The target is an ISL3 family transposase from the Terrabacteria group, possibly a single domain of it: MNNMSDLLSLPDIKTIEPPQENETDMMFKVEAVGPPERCPECGFDKLYKHSSRNQLIMDLPIRLKRVGLQLNRRRYKCRECGSTFWERLISVDEKRSMTKRLLKSIQEQSMSKTFVRSRRKRWC

The starting design is a 66-residue minibinder: EIEEIKEWAREQLKKSPFFAQWVKSIKESDESDRLLISFAQYYSSTGELSEENAEIFLEAVREILQ

The site centers on target strands carrying the hydrophobic M27, L56, M58 and V67 alongside the charged D25 and R66. The binder covers them with F18 and W22 from helix 2 and Y42 from helix 3, while its E48 forms a salt bridge with target R66. Helix 3 also reaches the target's K95, R96 and W123.

All structures here are modelled, and all effects on binding are predicted by scoring them, with nothing measured. Each step changes the best binder so far, called the incumbent, and is compared with it.

## Step 1: F18H

What happens when histidine replaces F18, which lies against target D25, M27, M58, R66, V67 and G68? Predicted binding is sharply reduced, and the binder can no longer be placed reliably. The smaller, more polar ring probably suits this largely hydrophobic patch poorly.

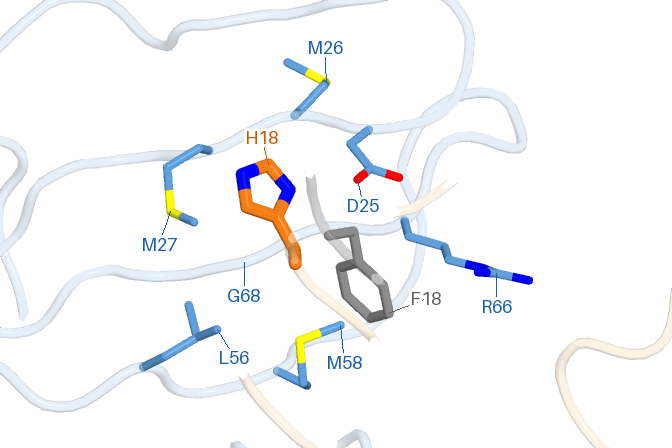
F18H near target D25, M27, M58 and R66, with the old side chain gray, the new one orange and target residues blue. Only one of the repeated predictions is pictured each time, with dashes for its possible hydrogen bonds; some don't hold up in repeat predictions, and the text doesn't count them.

## Step 2: E52D

Does it matter if E52, a helix 4 residue with no lasting target contact, is shortened to aspartate? The variant is far inferior by the score. D52 makes no steady contact either, but elsewhere binder P17 loses target D25 and M27 while binder F39 gains target M58. Local contacts do not explain the result; aspartate's lower helix propensity may contribute.

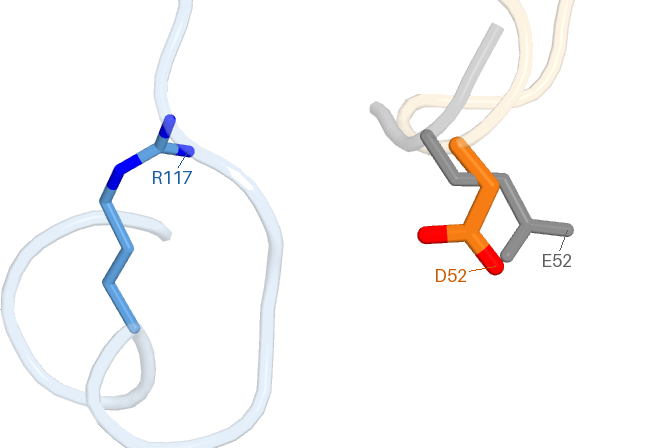
E52D, shown with target R117.

## Step 3: Q12Y + Y43W

Q12 in helix 1 grazes target R66, and Y43 in helix 3 rests against it. What do larger aromatics do here? They greatly reduce predicted binding and leave the binder's position uncertain. Crowding around the arginine is plausible, though either change could be responsible.

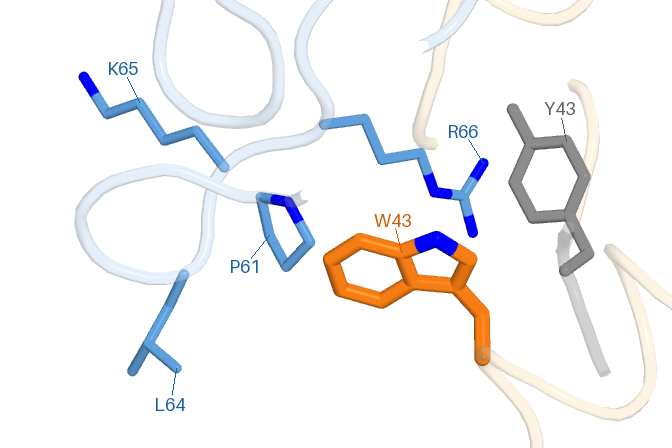
Y43W beside target P61, L64, K65 and R66.

## Step 4: S16K

Can lysine stand in for S16, a loop residue that hydrogen-bonds to target D25? Predicted binding is much reduced, with no dependable model of the complex. Although lysine complements aspartate in charge, it is probably too long to reproduce serine's close hydrogen bond.

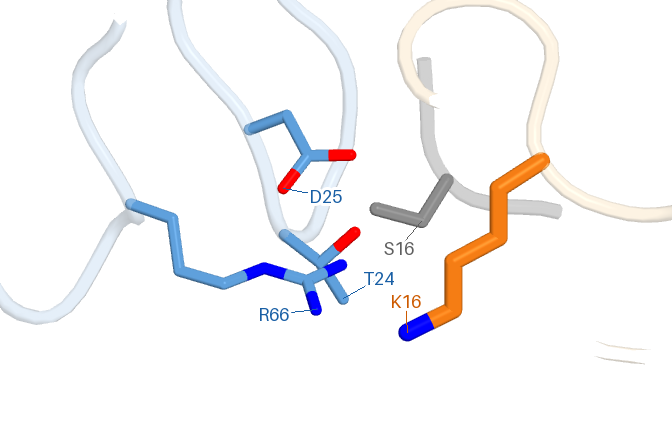
S16K near target T24, D25 and R66.

## Step 5: Y42W

How does tryptophan fare in place of Y42, which sits against target M58, R66 and L102? By the score, it is far inferior. W42 keeps target M58 and R66, trades L102 for V67, and hydrogen-bonds to the backbone of D59 and V67. The binder shifts, however, and F18 loses its backbone hydrogen bond to target D25. The larger ring seems to fit only by displacing other parts of the interface.

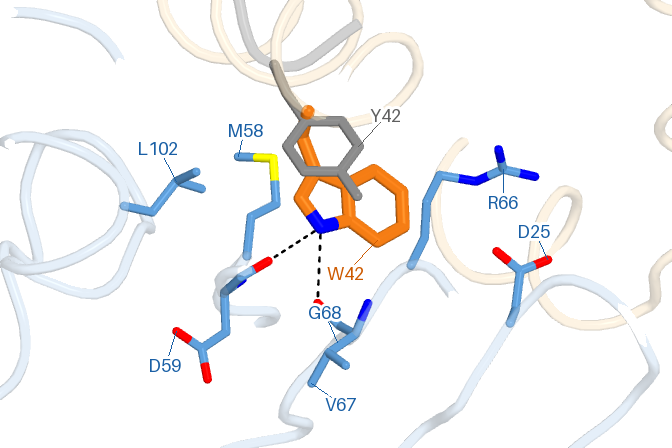
Y42W among target M58, D59, R66, V67 and L102.

## Step 6: Q12E + L58I

What if Q12, lightly touching target R66, becomes acidic, while L58 in helix 4, brushing target W123, becomes isoleucine? Predicted binding is reduced. E12 forms a salt bridge with target R66, but I58 has no steady partner, and binder K15 and P17 lose target N22 and M27, respectively. The charge pair may add little where binder E48 already supplies one, or the β-branched isoleucine may disturb its helix.

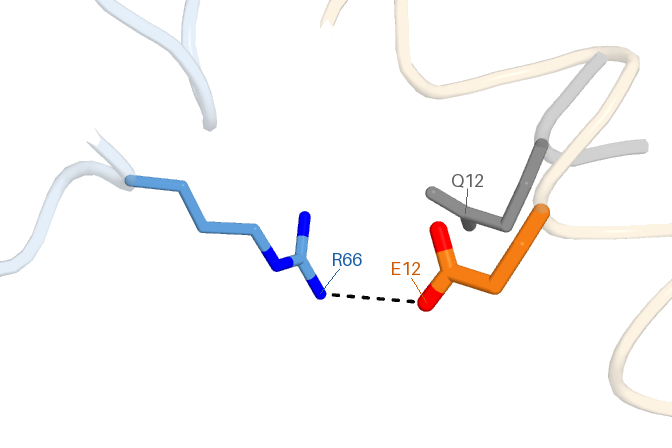
Q12E with target R66.

## Step 7: Q21W + S25L

On helix 2, Q21 contacts target M27 and S25 just reaches target L56. How do two bulky hydrophobic replacements compare? The pair is far inferior by the score, and no trustworthy binding arrangement emerges. Hydrophobic neighbors might seem inviting, but there may be too little room for one or both side chains.

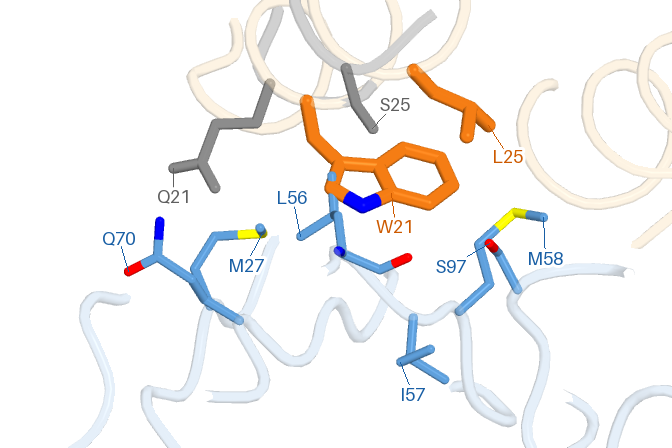
Q21W + S25L laid onto the incumbent's pose, near target M27, L56, M58 and Q70.

## Step 8: F18H + N53G

Does histidine at F18, on the patch around target M27 and M58, behave differently when the noncontacting N53 in helix 4 becomes glycine? Predicted binding is again sharply reduced, and placement is unreliable. F18H did as much alone, so any cost of a flexible glycine within the helix is hidden.

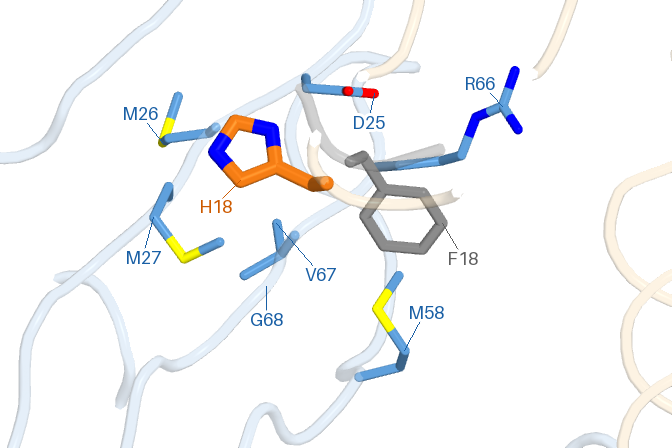
F18H amid target D25, M27, M58, R66 and V67.

## Step 9: Q21N + E52R

What follows from shortening Q21, which leans on target M27, and reversing the charge of E52, which has no steady partner? The design is far inferior by the score, with its docking unresolved. Asparagine has less reach and favors helices less, while arginine could upset charge pairing within the binder. Neither change is isolated.

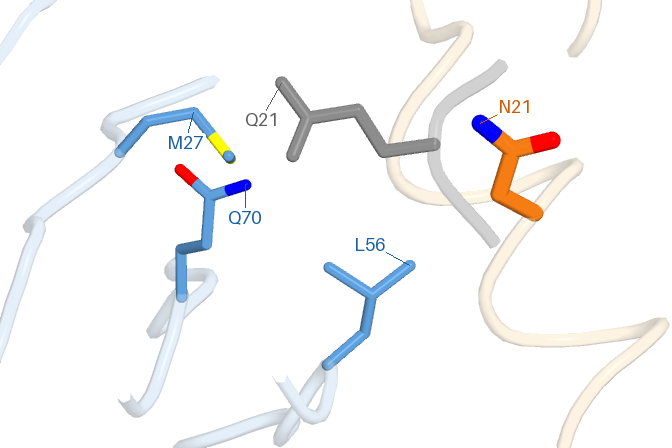
Q21N near target M27, L56 and Q70.

## Step 10: P17Y + F18Y

P17 and F18 both touch target D25 and M27 from the start of helix 2. Can both be tyrosine? Predicted binding is reduced by a wide margin, and the model finds no convincing fit. Losing proline may reshape the helix's first turn, or the hydroxyl at position 18 may be buried without a partner.

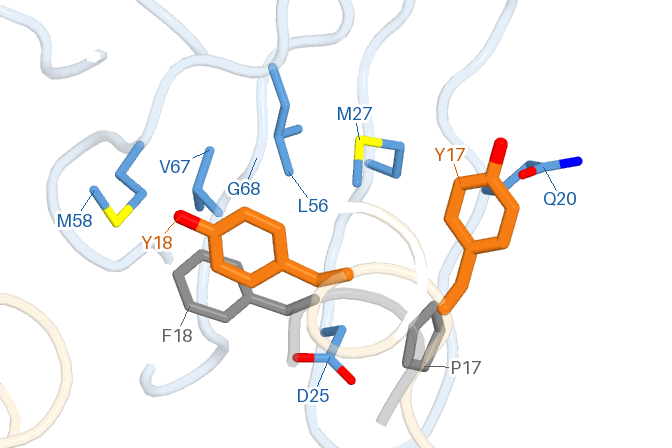
P17Y + F18Y beside target D25, M27, L56 and M58.

## Step 11: E55K + L58F

How does helix 4 respond when E55, without a regular target contact, turns positive and L58, at the edge of target W123, turns aromatic? The result is much inferior by the score, and its contacts cannot be assigned with confidence. Lysine might be repelled by the target's basic R120, K121 and R122, or phenylalanine might disrupt the binder's own packing.

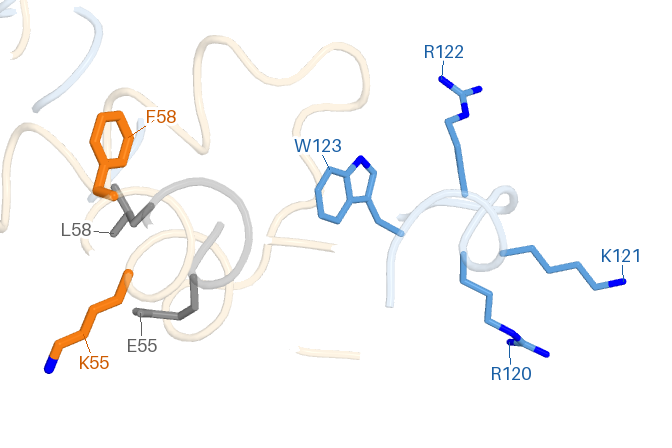
E55K + L58F with target R120, K121, R122 and W123.

## Step 12: I37E + E55Q

What if I37 in helix 3, which skims target W123, gains a negative charge while the noncontacting E55 loses one? Predicted binding is reduced. Neither new residue holds a target contact, and binder P17 slips off target M27. Glutamate is probably a poorer neighbor for the tryptophan ring, though E55Q may contribute.

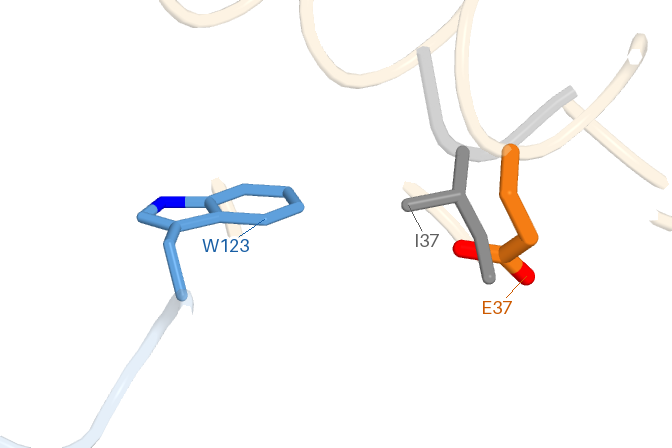
I37E beside target W123.

## Step 13: F18M + Y42A

F18 and Y42 both press on target M58 and R66. Can methionine and alanine take over from these rings? The variant proves far inferior by the score. M18 still covers the old patch, but A42 touches only target I106, and the binder shifts. Removing the tyrosine's broad contact is the likelier cause, although it is not tested alone.

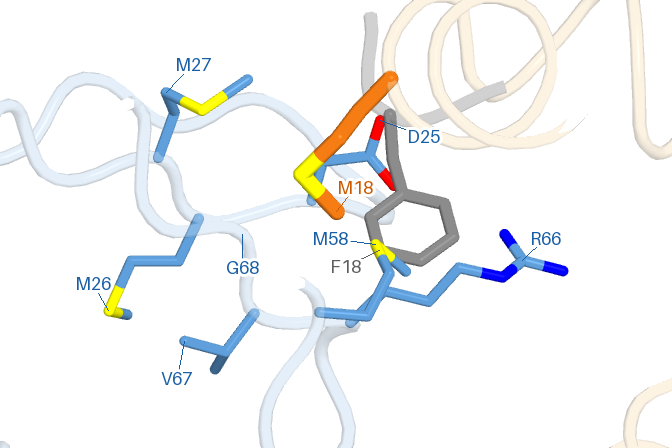
F18M among target D25, M27, M58, R66 and G68.

## Step 14: F18L + W22M

What about leucine for F18, on the central patch, with methionine for W22, which covers target L56, I57, M58 and S97? Predicted binding is essentially unchanged, and the starting design remains the incumbent. L18 keeps the backbone hydrogen bond to target D25 and meets M27, L56 and R66, while M22 touches target L56 and M58. Binder Q21 and F39 add contacts to these last two, perhaps making up for the lost rings.

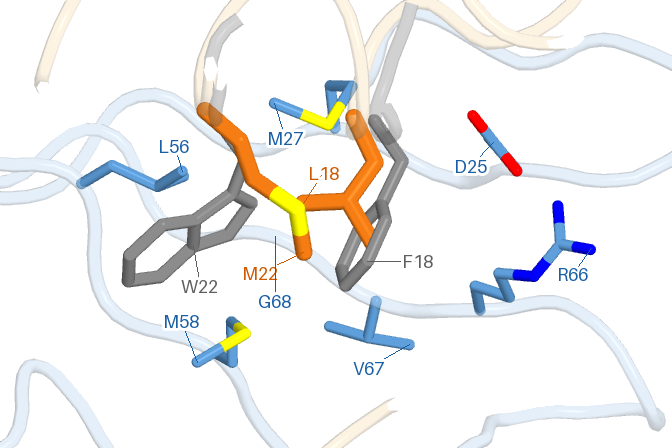
F18L + W22M near target D25, M27, L56, M58 and R66.

## Step 15: L13Q

L13 in helix 1 has no persistent contact with the target. Does a polar glutamine there make a difference? Predicted binding is improved, and this design becomes the incumbent. Q13 makes no steady contact either, and binder K15 and P17 lose target N22 and M27, respectively. The contacts do not explain the gain, which may come from how helix 1 settles within the binder.

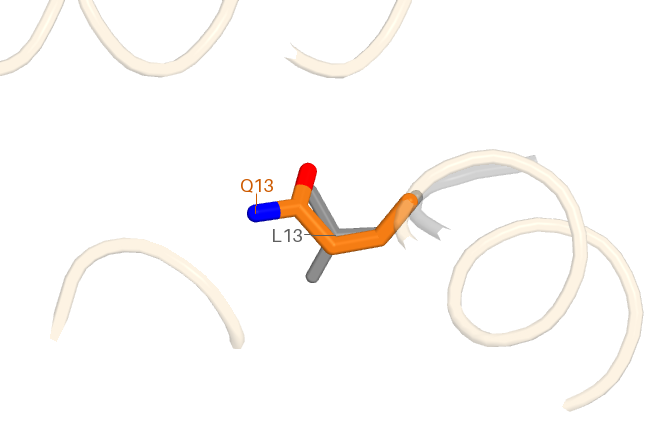
L13Q, with no target residue close enough to draw.

## Step 16: W22Y + R34W

With Q13 in place, W22 rests on target L56, M58 and S97, and R34 in helix 3 only grazes target K95. What do tyrosine and tryptophan bring? The variant is superior by the score, and both changes are carried forward.

Y22 keeps the same partners, and W34 lies against target K95. Binder P17 regains target M27, while binder Q21 meets target L56 and S25 hydrogen-bonds to that leucine's backbone. The smaller ring may let helix 2 sit closer, and W34 replaces a positive charge near the lysine with a broad packing surface. Either or both could account for the gain.

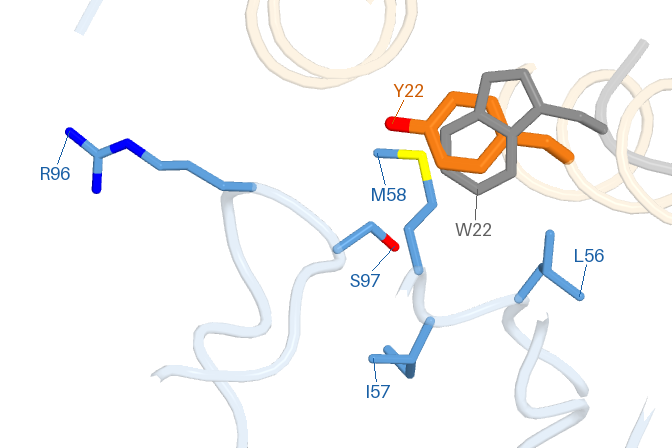
W22Y beside target L56, I57, M58, R96 and S97.

## Step 17: Y22M

Can methionine do the work of Y22 on target L56, M58 and S97? Predicted binding is reduced, so tyrosine stays. M22 makes only glancing contact with target L56, and despite some new contacts elsewhere, binder P17 and S45 lose target M27 and I106, respectively. A flat ring probably covers this surface better than a flexible chain.

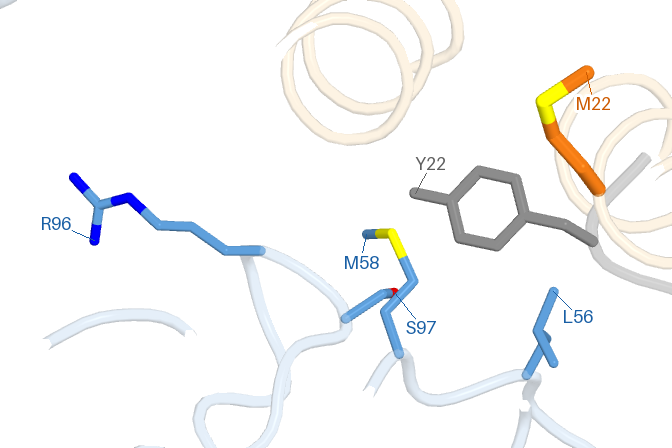
Y22M near target L56, M58, R96 and S97.

## Step 18: F18L + Y22M

How does the pairing from step 14 compare now, replacing F18 on the central patch and Y22 on target L56, M58 and S97? It is inferior to the incumbent by the score. L18 retains much of the patch but loses target V67 and G68, and M22 scarcely reaches target L56. Hydrogen bonds from binder S16, S25 and Y42 to target R66, L56 and D59, respectively, disappear. Since Y22M alone also reduces predicted binding, leucine may cost little. The earlier tie was against W22 in a different background.

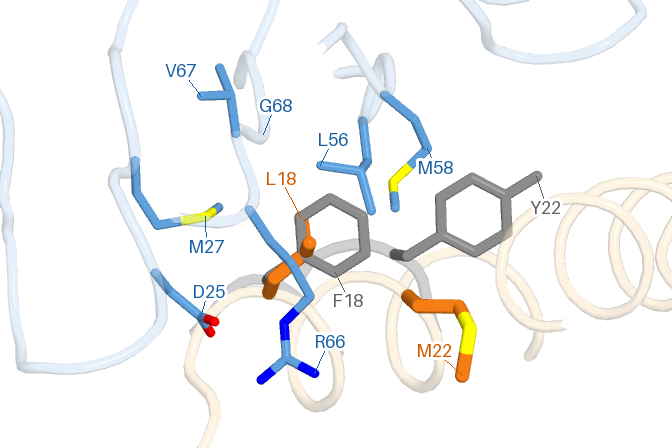
F18L + Y22M among target D25, M27, L56, M58, V67 and G68.

## What the target favors

The best design overall carries L13Q + W22Y + R34W, is superior to the start by the score, and has a confidently predicted interface: EIEEIKEWAREQQKKSPFFAQYVKSIKESDESDWLLISFAQYYSSTGELSEENAEIFLEAVREILQ

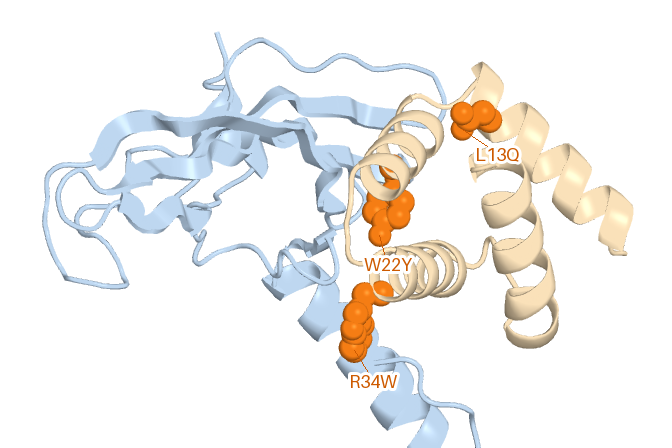
The final complex, with the target pale blue, the binder pale orange and the side chains changed from the start as orange spheres.

The predictions favor a closely fitted cover for the target's hydrophobic strands, carried by binder positions 18, 22 and 42. Position 18 needs a nonpolar side chain: phenylalanine serves, and leucine appears tolerable. At 22, tyrosine outperforms methionine, and paired with W34 against target K95 it outperforms the original tryptophan and arginine. At 42, tyrosine is preferred to the larger tryptophan, and probably to alanine.

Polar contacts surround this center in the final model. Binder S16 hydrogen-bonds to target D25 and R66, and binder Q12 and E48 also engage that arginine. The binder's small S25 and S38 reach the target backbone, its E51 pairs with target K113 and R120, and its I37, A40, Q41 and A54 gather around target W123.

The predictions argue against histidine at 18, lysine at 16 and, less certainly because the changes were paired, added bulk at 12 and 43 or at 21 and 25. A new salt bridge or hydrogen bond does not ensure better predicted binding. Positions without steady target contacts also count, with glutamine favored at 13 and glutamate best retained at 52.